A phenylalanine on one of the target's helices stood at the centre of the site, with nonpolar side chains around it and arginine and lysine nearby. The target was the large ribosomal subunit protein bL17c from Haematococcus lacustris, possibly a single domain of it, and the binder was a nanobody. All structures were modelled, and each effect described here reflects a computed assessment of the interface rather than a measurement.

Target sequence: MMRHGNKVKHLGRPADQRKALIRGLVTQLLTHGAIRTTKIKAKVIRPFAEHMITLAKQGTLHARRQAMAFVYDKTLVGRLFEGVQERYGERNGGYTRIKTEPFLRRGDAAEMAIIELV

Starting nanobody: QVQLQESGGGLVQAGGSLRLSCAASGSISDILGTGWYRQAPGKQREFVAISATGLTLYAGSVKGRFTISRDNAKNTVYLQMNSLEPEDTAVYYCNVISIAEEYWGQGTQVTVSA

Modelled complex:
Amino acid sequence: MMRHGNKVKHLGRPADQRKALIRGLVTQLLTHGAIRTTKIKAKVIRPFAEHMITLAKQGTLHARRQAMAFVYDKTLVGRLFEGVQERYGERNGGYTRIKTEPFLRRGDAAEMAIIELV
Amino acid sequence: QVQLQESGGGLVQAGGSLRLSCAASGSISDILGTGWYRQAPGKQREFVAISATGLTLYAGSVKGRFTISRDNAKNTVYLQMNSLEPEDTAVYYCNVISIAEEYWGQGTQVTVSA
Repeated sequence: MMRHGNKVKHLGRPADQRKALIRGLVTQLLTHGAIRTTKIKAKVIRPFAEHMITLAKQGTLHARRQAMAFVYDKTLVGRLFEGVQERYGERNGGYTRIKTEPFLRRGDAAEMAIIELV
Repeated sequence: QVQLQESGGGLVQAGGSLRLSCAASGSISDILGTGWYRQAPGKQREFVAISATGLTLYAGSVKGRFTISRDNAKNTVYLQMNSLEPEDTAVYYCNVISIAEEYWGQGTQVTVSA
């Protein structure tokens, strides 16, 4: 979760850090197709991830600008918009699935899940 | 155990407004997000709105008509619904996600007549 090595100095408020976390996790999900994270984080990010796919299905310049403002990887936005009709053109919502893992993470006993693109 | 209770649903004519409220029976620490979902007869539960850490998102079908808000002093989440359409008819569910747990309300019926 956190980067290791020299600690990164906190430059913002806790809400700004949580916003960056949500945007980062959505970017990674769209990049890799699936990510492993805590169940709670998976549930928080799900509507945002699905919104990016909805924007891609709309395909307008305004939708692209919104996706580019949220997703950190601009090349990824291009790939998403170019491929979206083939993958999701006939699906109306439900673009992600959350699979809860049966075992807790060691250390903090966090409930873990895989969130994946359908 | 903390329970969420929705209120403010009912029957309204098309073009009308309703404000849904969602109150928690106790304190919920470290809230990550609050939201609203709805389920129309014969359909799956669908996303309506979420507010998480300064980010706010609405389903496209309700954007510009619905507003999610929160009163921290009352520990209450609201959904202001304006310009209601018959297609908004559904049971509306409140959702709160904390670091520790996810909470759902039991739902409140909203019926929009033509």

Residues were numbered sequentially along each chain, not by an antibody scheme, and every edit was made in the binder. At the start, its CDR2 loop covered the target's Phe48 and Pro47, CDR1 lay against Arg18 and Val44, and CDR3 met Ile40, Lys43 and Val44. Each mutant was built from, and compared with, the best design so far, called the working design.

## Mutant 1: position 32

Changing Leu32 to Ile in CDR1 was predicted to be harmful. The leucine had rested against the target's Arg18 and Val44, and the mutant could not be placed reliably. Isoleucine is equally nonpolar but branches nearer the backbone, so shape may have mattered.

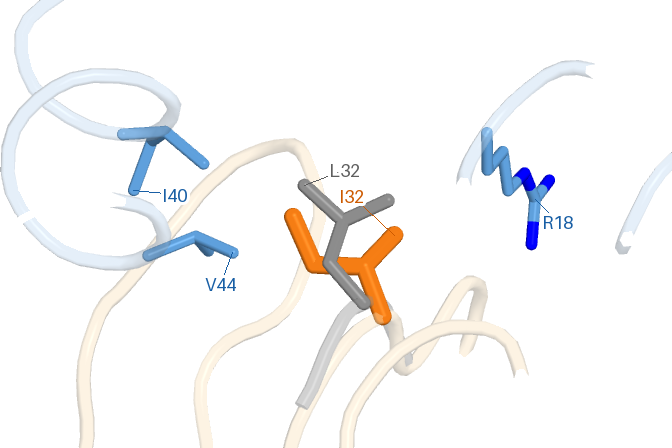
Leu32 to Ile, overlaid on the earlier pose, with the old side chain in gray, the new one in orange and the target's Arg18, Ile40 and Val44 in blue. In every panel, a dashed line is a polar contact in that particular model; the text follows the consensus of the predictions, so the two can differ.

## Mutant 2: position 97

With Ile97 to Trp in CDR3, the modelled interface deteriorated. Isoleucine had fitted against the target's Ile40, Lys43 and Val44, whereas tryptophan gave no dependable binding geometry. Its broad, rigid ring was probably too bulky for this spot.

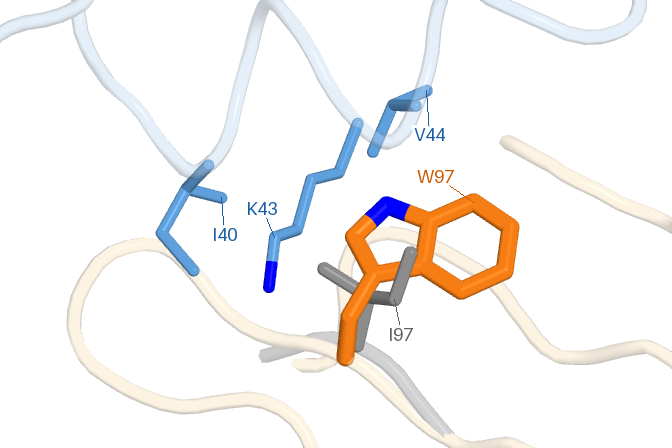
Ile97 to Trp, overlaid on the earlier pose, with the target's Ile40, Lys43 and Val44.

## Mutant 3: position 100

Ala100 to Asp in CDR3 was predicted to be harmless but no real help, and was not kept. Both residues only grazed the target's Ile40, and the added charge apparently found no partner.

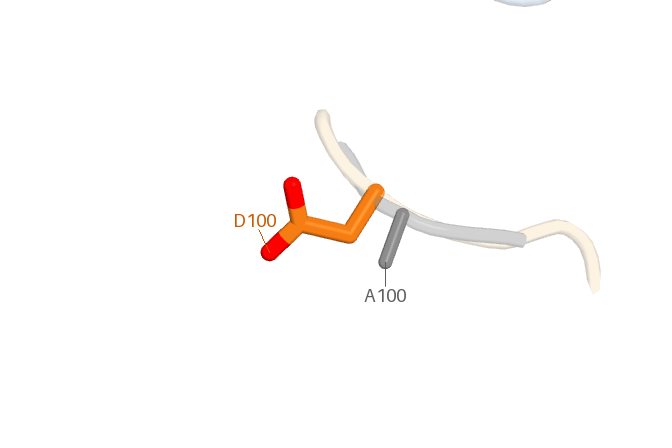
Ala100 to Asp, with no target residue near enough to be drawn.

## Mutant 4: positions 50, 55 and 99

The combination of Ile50 to Leu, Leu55 to Ile and Ile99 to Leu scored below the working design. In CDR2, Ile50 had lain on the target's Pro47 and Phe48, and Leu55 on Lys19, Phe48 and Phe70; Ile99 in CDR3 had only brushed Ile40. The mutant's placement was uncertain. These swaps changed only branching, which suggested a shape-sensitive fit without identifying the edit responsible.

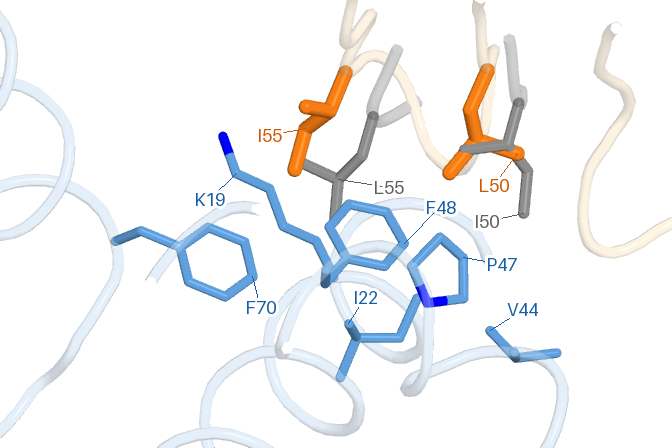
Leu55 to Ile and Ile50 to Leu, near the target's Lys19, Pro47, Phe48 and Phe70.

## Mutant 5: position 53

Thr53 to Ile in CDR2 left the modelled interface about as good as before. Threonine had leaned on the target's Arg18, while isoleucine reached Lys19, Ile22, Phe48 and Phe70 instead. The wider nonpolar contact brought no net gain, and the edit was dropped.

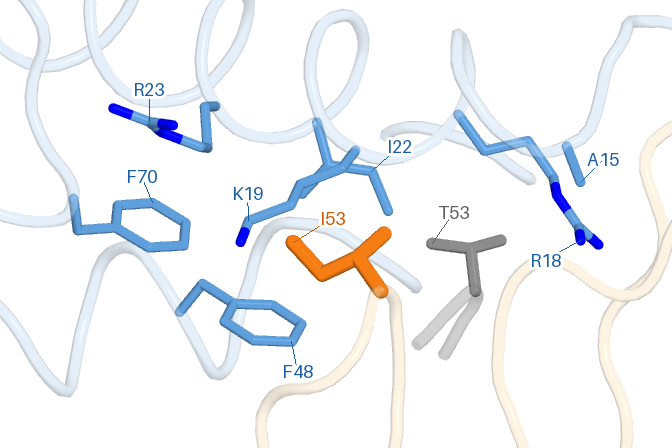
Thr53 to Ile, with target residues including Arg18, Lys19, Ile22, Phe48 and Phe70.

## Mutant 6: position 55

Leu55 to Gln was expected to hurt. Leucine's contacts with the target's Lys19, Phe48 and Phe70 gave way to an unresolved binding mode. A polar amide was probably a poor substitute for hydrocarbon beside these aromatic rings.

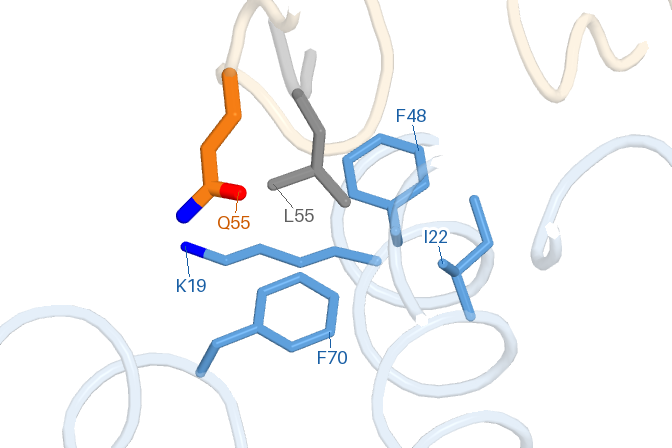
Leu55 to Gln, with the target's Lys19, Ile22, Phe48 and Phe70.

## Mutant 7: position 55

The Leu55 to Pro mutant was expected to be a much weaker binder, and no trustworthy complex emerged. Proline probably lacked leucine's reach toward the target's Phe48 and Phe70, and its ring may also have distorted the CDR2 backbone.

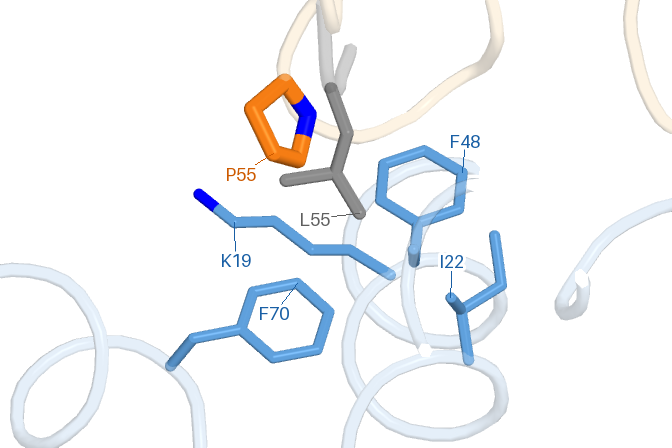
Leu55 to Pro, overlaid on the earlier pose, with the target's Lys19, Ile22, Phe48 and Phe70.

## Mutant 8: positions 32, 50 and 57

When Leu32 to Tyr, Ile50 to Gly and Leu57 to Phe were combined, the modelled interface deteriorated sharply. The original side chains had spanned the site from the target's Arg18 to His51, which Leu57 in CDR2 touched along with Pro47 and Phe48. The mutant had no reliable orientation. Glycine removed a central side chain while the rings added bulk on either side, and these effects could not be separated.

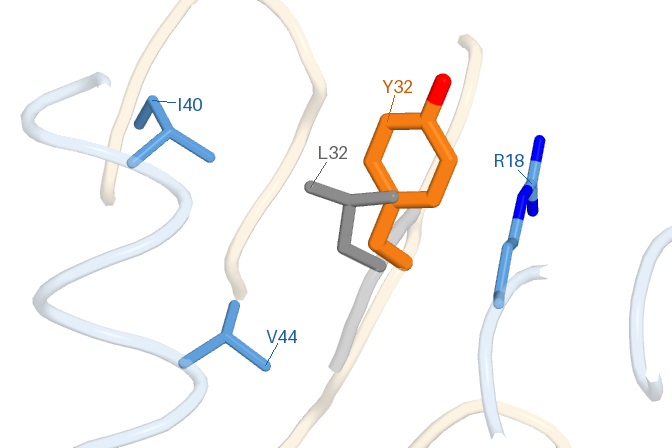
Leu32 to Tyr, overlaid on the earlier pose, with the target's Arg18, Ile40 and Val44.

## Mutant 9: positions 50, 57 and 102

Together, Ile50 to Trp, Leu57 to Met and Glu102 to Asp were predicted to be harmful. Ile50 and Leu57 had shared the target's Pro47 and Phe48, and Glu102 in CDR3 had formed a salt bridge with its Lys43. The new contacts could not be established. Crowding by tryptophan, methionine's different shape or aspartate's shorter reach could each have contributed.

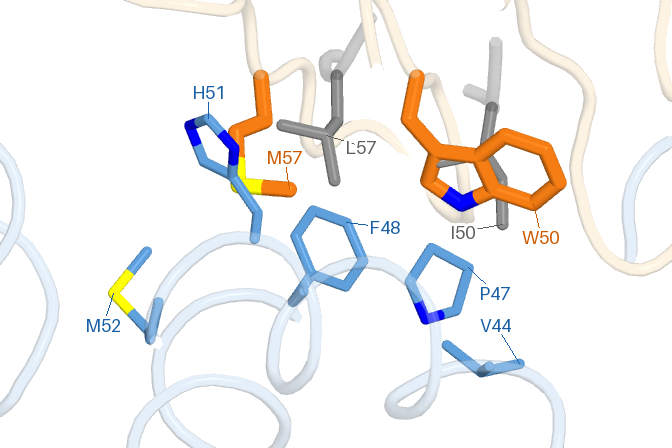
Leu57 to Met and Ile50 to Trp, near the target's Val44, Pro47, Phe48 and His51.

## Mutant 10: position 57

Leu57 to Arg scored far below the working design. Leucine had covered the target's Pro47, Phe48 and His51, but the arginine mutant settled into no credible arrangement. A long, charged side chain seemed ill suited to this largely nonpolar patch.

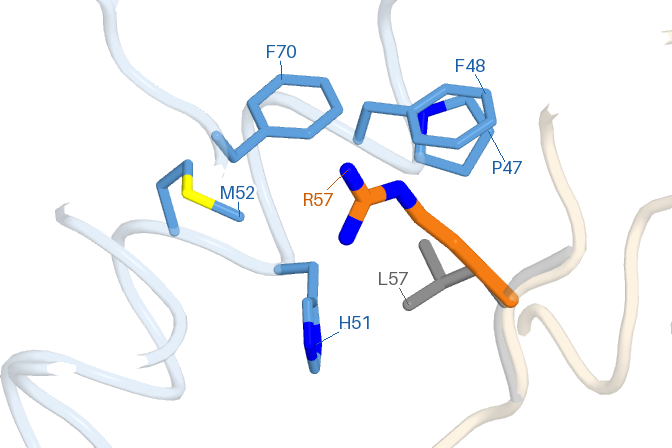
Leu57 to Arg, overlaid on the earlier pose, near the target's Pro47, Phe48 and His51.

## Mutant 11: position 99

With Ile99 to Glu, the modelled interface improved greatly. Isoleucine had made only glancing contact with the target's Ile40, whereas glutamate formed a salt bridge with Arg18. The gain plausibly came from replacing an underused nonpolar group with a charge that complemented this basic part of the site. This mutant became the working design.

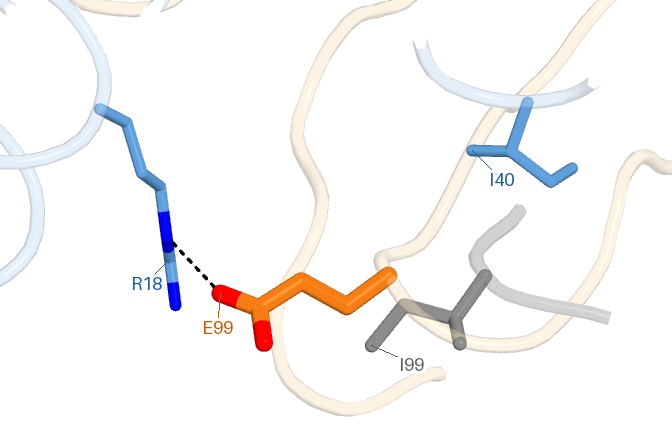
Ile99 to Glu, with the target's Arg18 and Ile40.

## Mutant 12: position 53

Thr53 to Gly was expected to help substantially. In the working design, threonine had pressed against the target's Arg18 and Lys19; glycine only skimmed these residues, Ala15 and Ile22. The contacts alone did not explain the gain, although losing the side chain may have let CDR2 bend or seat more comfortably. Gly53 was carried forward alongside Glu99.

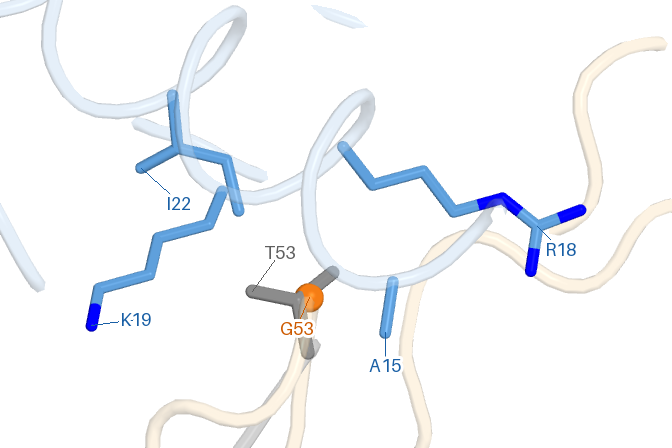
Thr53 to Gly, with the target's Ala15, Arg18, Lys19 and Ile22.

## Mutant 13: positions 31, 32 and 57

A mutant carrying Ile31 to Val, Leu32 to Tyr and Leu57 to Phe was expected to bind much more weakly. In CDR1, Val31 preserved a backbone hydrogen bond to the target's Arg18, and Tyr32 added Ile40 to leucine's contacts with Arg18 and Val44. Phe57 kept the target's Phe48 and His51 but lost Pro47. That loss was a possible cause, though this mutant did not isolate it.

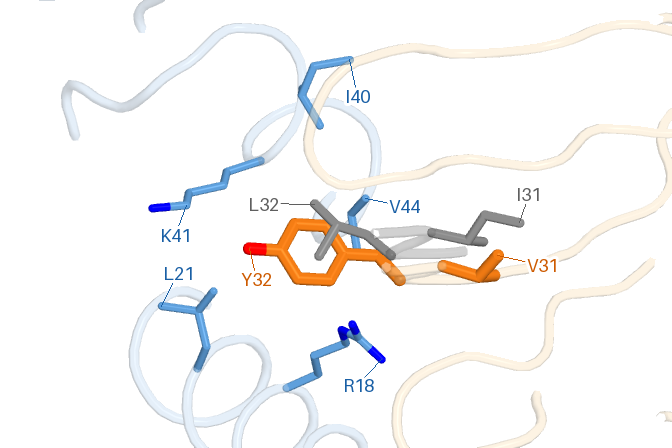
Leu32 to Tyr and Ile31 to Val, near the target's Arg18, Ile40, Lys41 and Val44.

## Mutant 14: positions 55, 57 and 98

Leu55 to Thr, Leu57 to Glu and Ser98 to Leu jointly scored far below the working design. The nanobody adopted a different pose, in which both CDR2 positions left the patch around the target's Phe48. Thr55 hydrogen-bonded to the target's Lys43, Glu57 formed salt bridges with Lys39 and Lys43, and position 98 in CDR3 moved from the fringe of Ile40 to that of Leu21 and Ile22. The new polar contacts apparently could not replace the lost nonpolar packing.

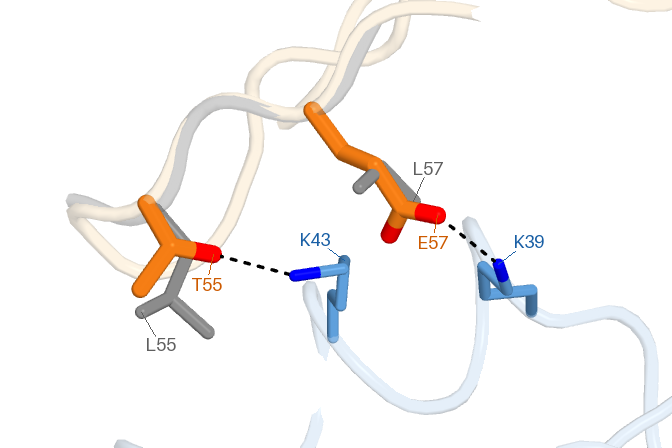
Leu57 to Glu and Leu55 to Thr, with the old binder overlaid on the new pose beside the target's Lys39 and Lys43.

## Mutant 15: position 57

On its own, Leu57 to Phe was predicted to be very harmful. The ring again met the target's Phe48 and His51 and gave up Pro47, suggesting that a large, flat side chain fitted poorly here. This edit could have accounted for the result of mutant 13, leaving the effects of Val31 and Tyr32 unknown.

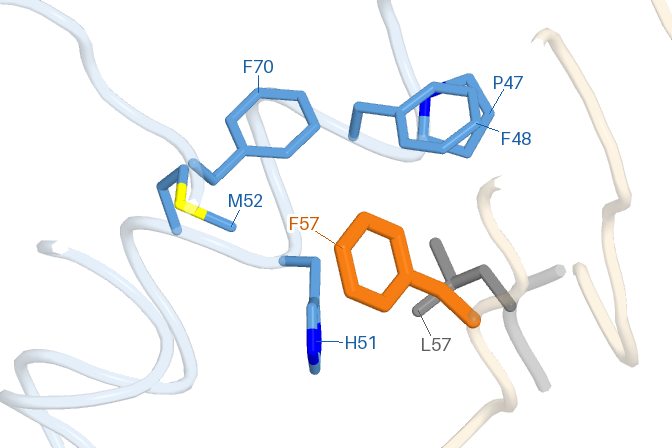
Leu57 to Phe, near the target's Pro47, Phe48, His51 and Phe70.

## Mutant 16: positions 57, 97 and 99

The modelled interface deteriorated markedly with Leu57 to Phe, Ile97 to Thr and Glu99 to Gln, and the mutant's position on the target was uncertain. Phe57 was already a predicted liability, so little could be concluded about the smaller Thr97, facing the target's Ile40, Lys43 and Val44, or the uncharged Gln99. By this stage, Glu99 was modelled as only brushing Ile40, without its earlier salt bridge.

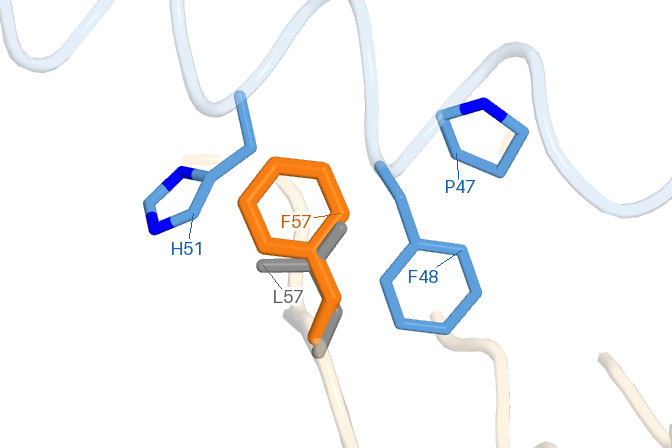
Leu57 to Phe, with the target's Pro47, Phe48 and His51.

## Mutant 17: positions 31, 57 and 97

Combining Ile31 to Ala, Leu57 to Thr and Ile97 to Lys gave a mutant expected to be a stronger binder. Ala31 retained the hydrogen bond to the target's Arg18, which needed only the backbone. The compact Thr57 released His51 but held Pro47 and Phe48. Lys97 kept isoleucine's contacts with Ile40, Lys43 and Val44, presumably through its hydrocarbon stem.

Elsewhere in the binder, Ser29 gained a backbone hydrogen bond to the target's Arg18, Leu32 reached Lys41 and Ile50 reached Val44, while Glu102 lost its packing against Lys43 but kept the salt bridge. The gain may have reflected this broader settling and could not be assigned to one edit. All three were carried forward.

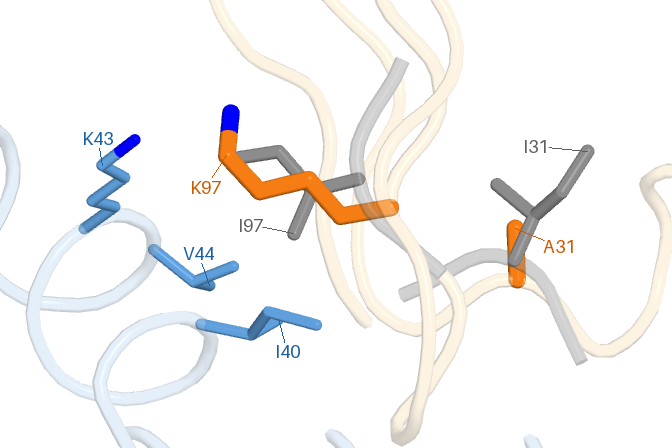
Ile97 to Lys and Ile31 to Ala, with the target's Ile40, Lys43 and Val44.

## Mutant 18: position 98

Ser98 to Thr was expected to hurt considerably. Serine had sat at the edge of the target's Ile40; with threonine, the pose shifted and the residue lay loosely near the target's Glu50 and Gly94. Such faint contacts did not explain the loss, but the added branch may have altered the shape of CDR3.

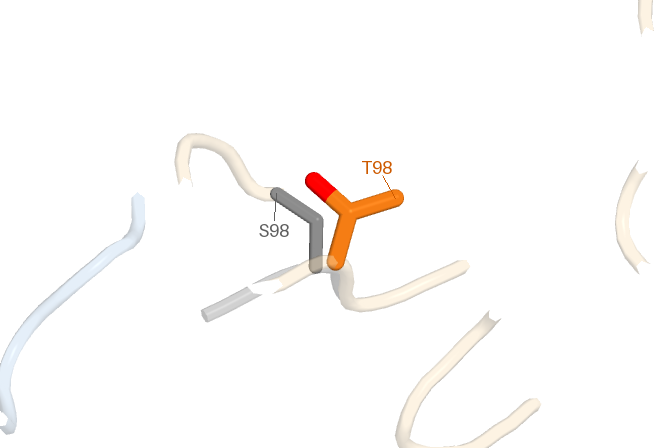
Ser98 to Thr, with the old binder overlaid on the new pose and no target residue near enough to be drawn.

## Mutant 19: position 57

Thr57 to Asn scored far below the working design. The nanobody took up a different pose, with asparagine hydrogen-bonded to the target's Lys19 and no longer against Pro47 and Phe48. Asparagine is close to threonine in size but lacks its methyl group, which may have been needed on this nonpolar surface.

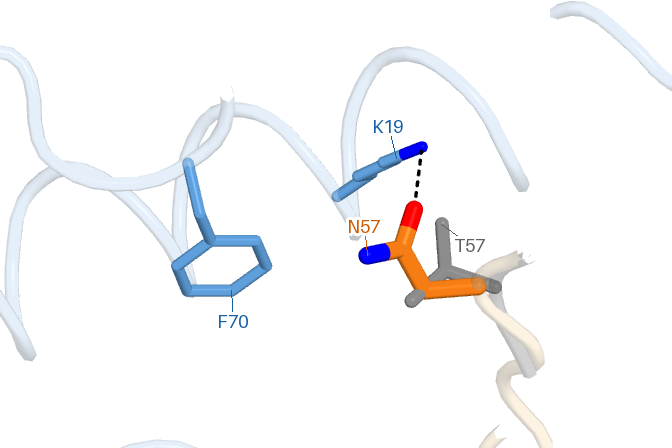
Thr57 to Asn, with the old binder overlaid on the new pose beside the target's Lys19 and Phe70.

## The final design and the target's preferences

Mutant 17 was the best design overall. It carried Ile31 to Ala, Thr53 to Gly, Leu57 to Thr, Ile97 to Lys and Ile99 to Glu, and its confidently modelled interface scored far above that of the starting nanobody.

Final nanobody: QVQLQESGGGLVQAGGSLRLSCAASGSISDALGTGWYRQAPGKQREFVAISAGGLTTYAGSVKGRFTISRDNAKNTVYLQMNSLEPEDTAVYYCNVKSEAEEYWGQGTQVTVSA

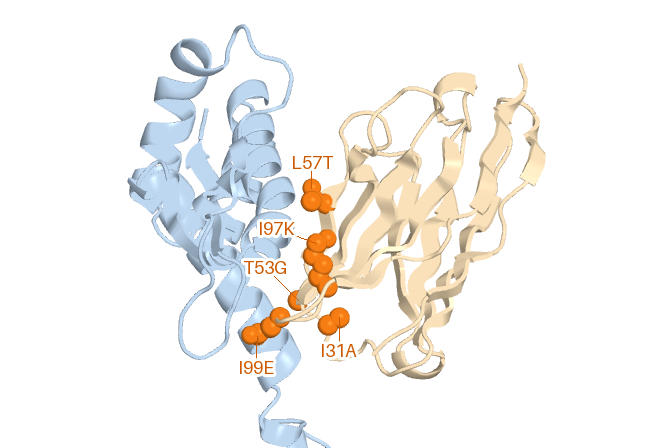
The final complex, with the target in pale blue, the binder in pale orange and side chains that differ from the start as orange spheres.

The predictions favored a closely fitted, mostly nonpolar cover for the target's Val44, Pro47, Phe48 and Phe70, supplied by the binder's Phe47, Ile50, Ala52, Leu55 and Thr57. Leucine was preferred at positions 32 and 55. Position 57 suited a modest side chain with nonpolar surface against Pro47, either leucine or, in combination, threonine. Position 97 accommodated isoleucine or, again in combination, lysine. Glycine was favored at position 53 and serine at 98.

Polar partners were favored around this core. The target's Arg18 took backbone hydrogen bonds from the binder's residues 29 to 31, and its Lys43 paired with Glu102. Glutamate was strongly favored at position 99, although its salt bridge to Arg18 did not persist in the final model. The binder's Arg70 remained close to Arg18, a possible repulsion that went untested.

The predictions argued against Ile at 32, Gln or Pro at 55, Phe, Arg or Asn at 57, Trp at 97 and Thr at 98. More generally, they disfavored adding bulk to the core or trading its nonpolar packing for polar contacts.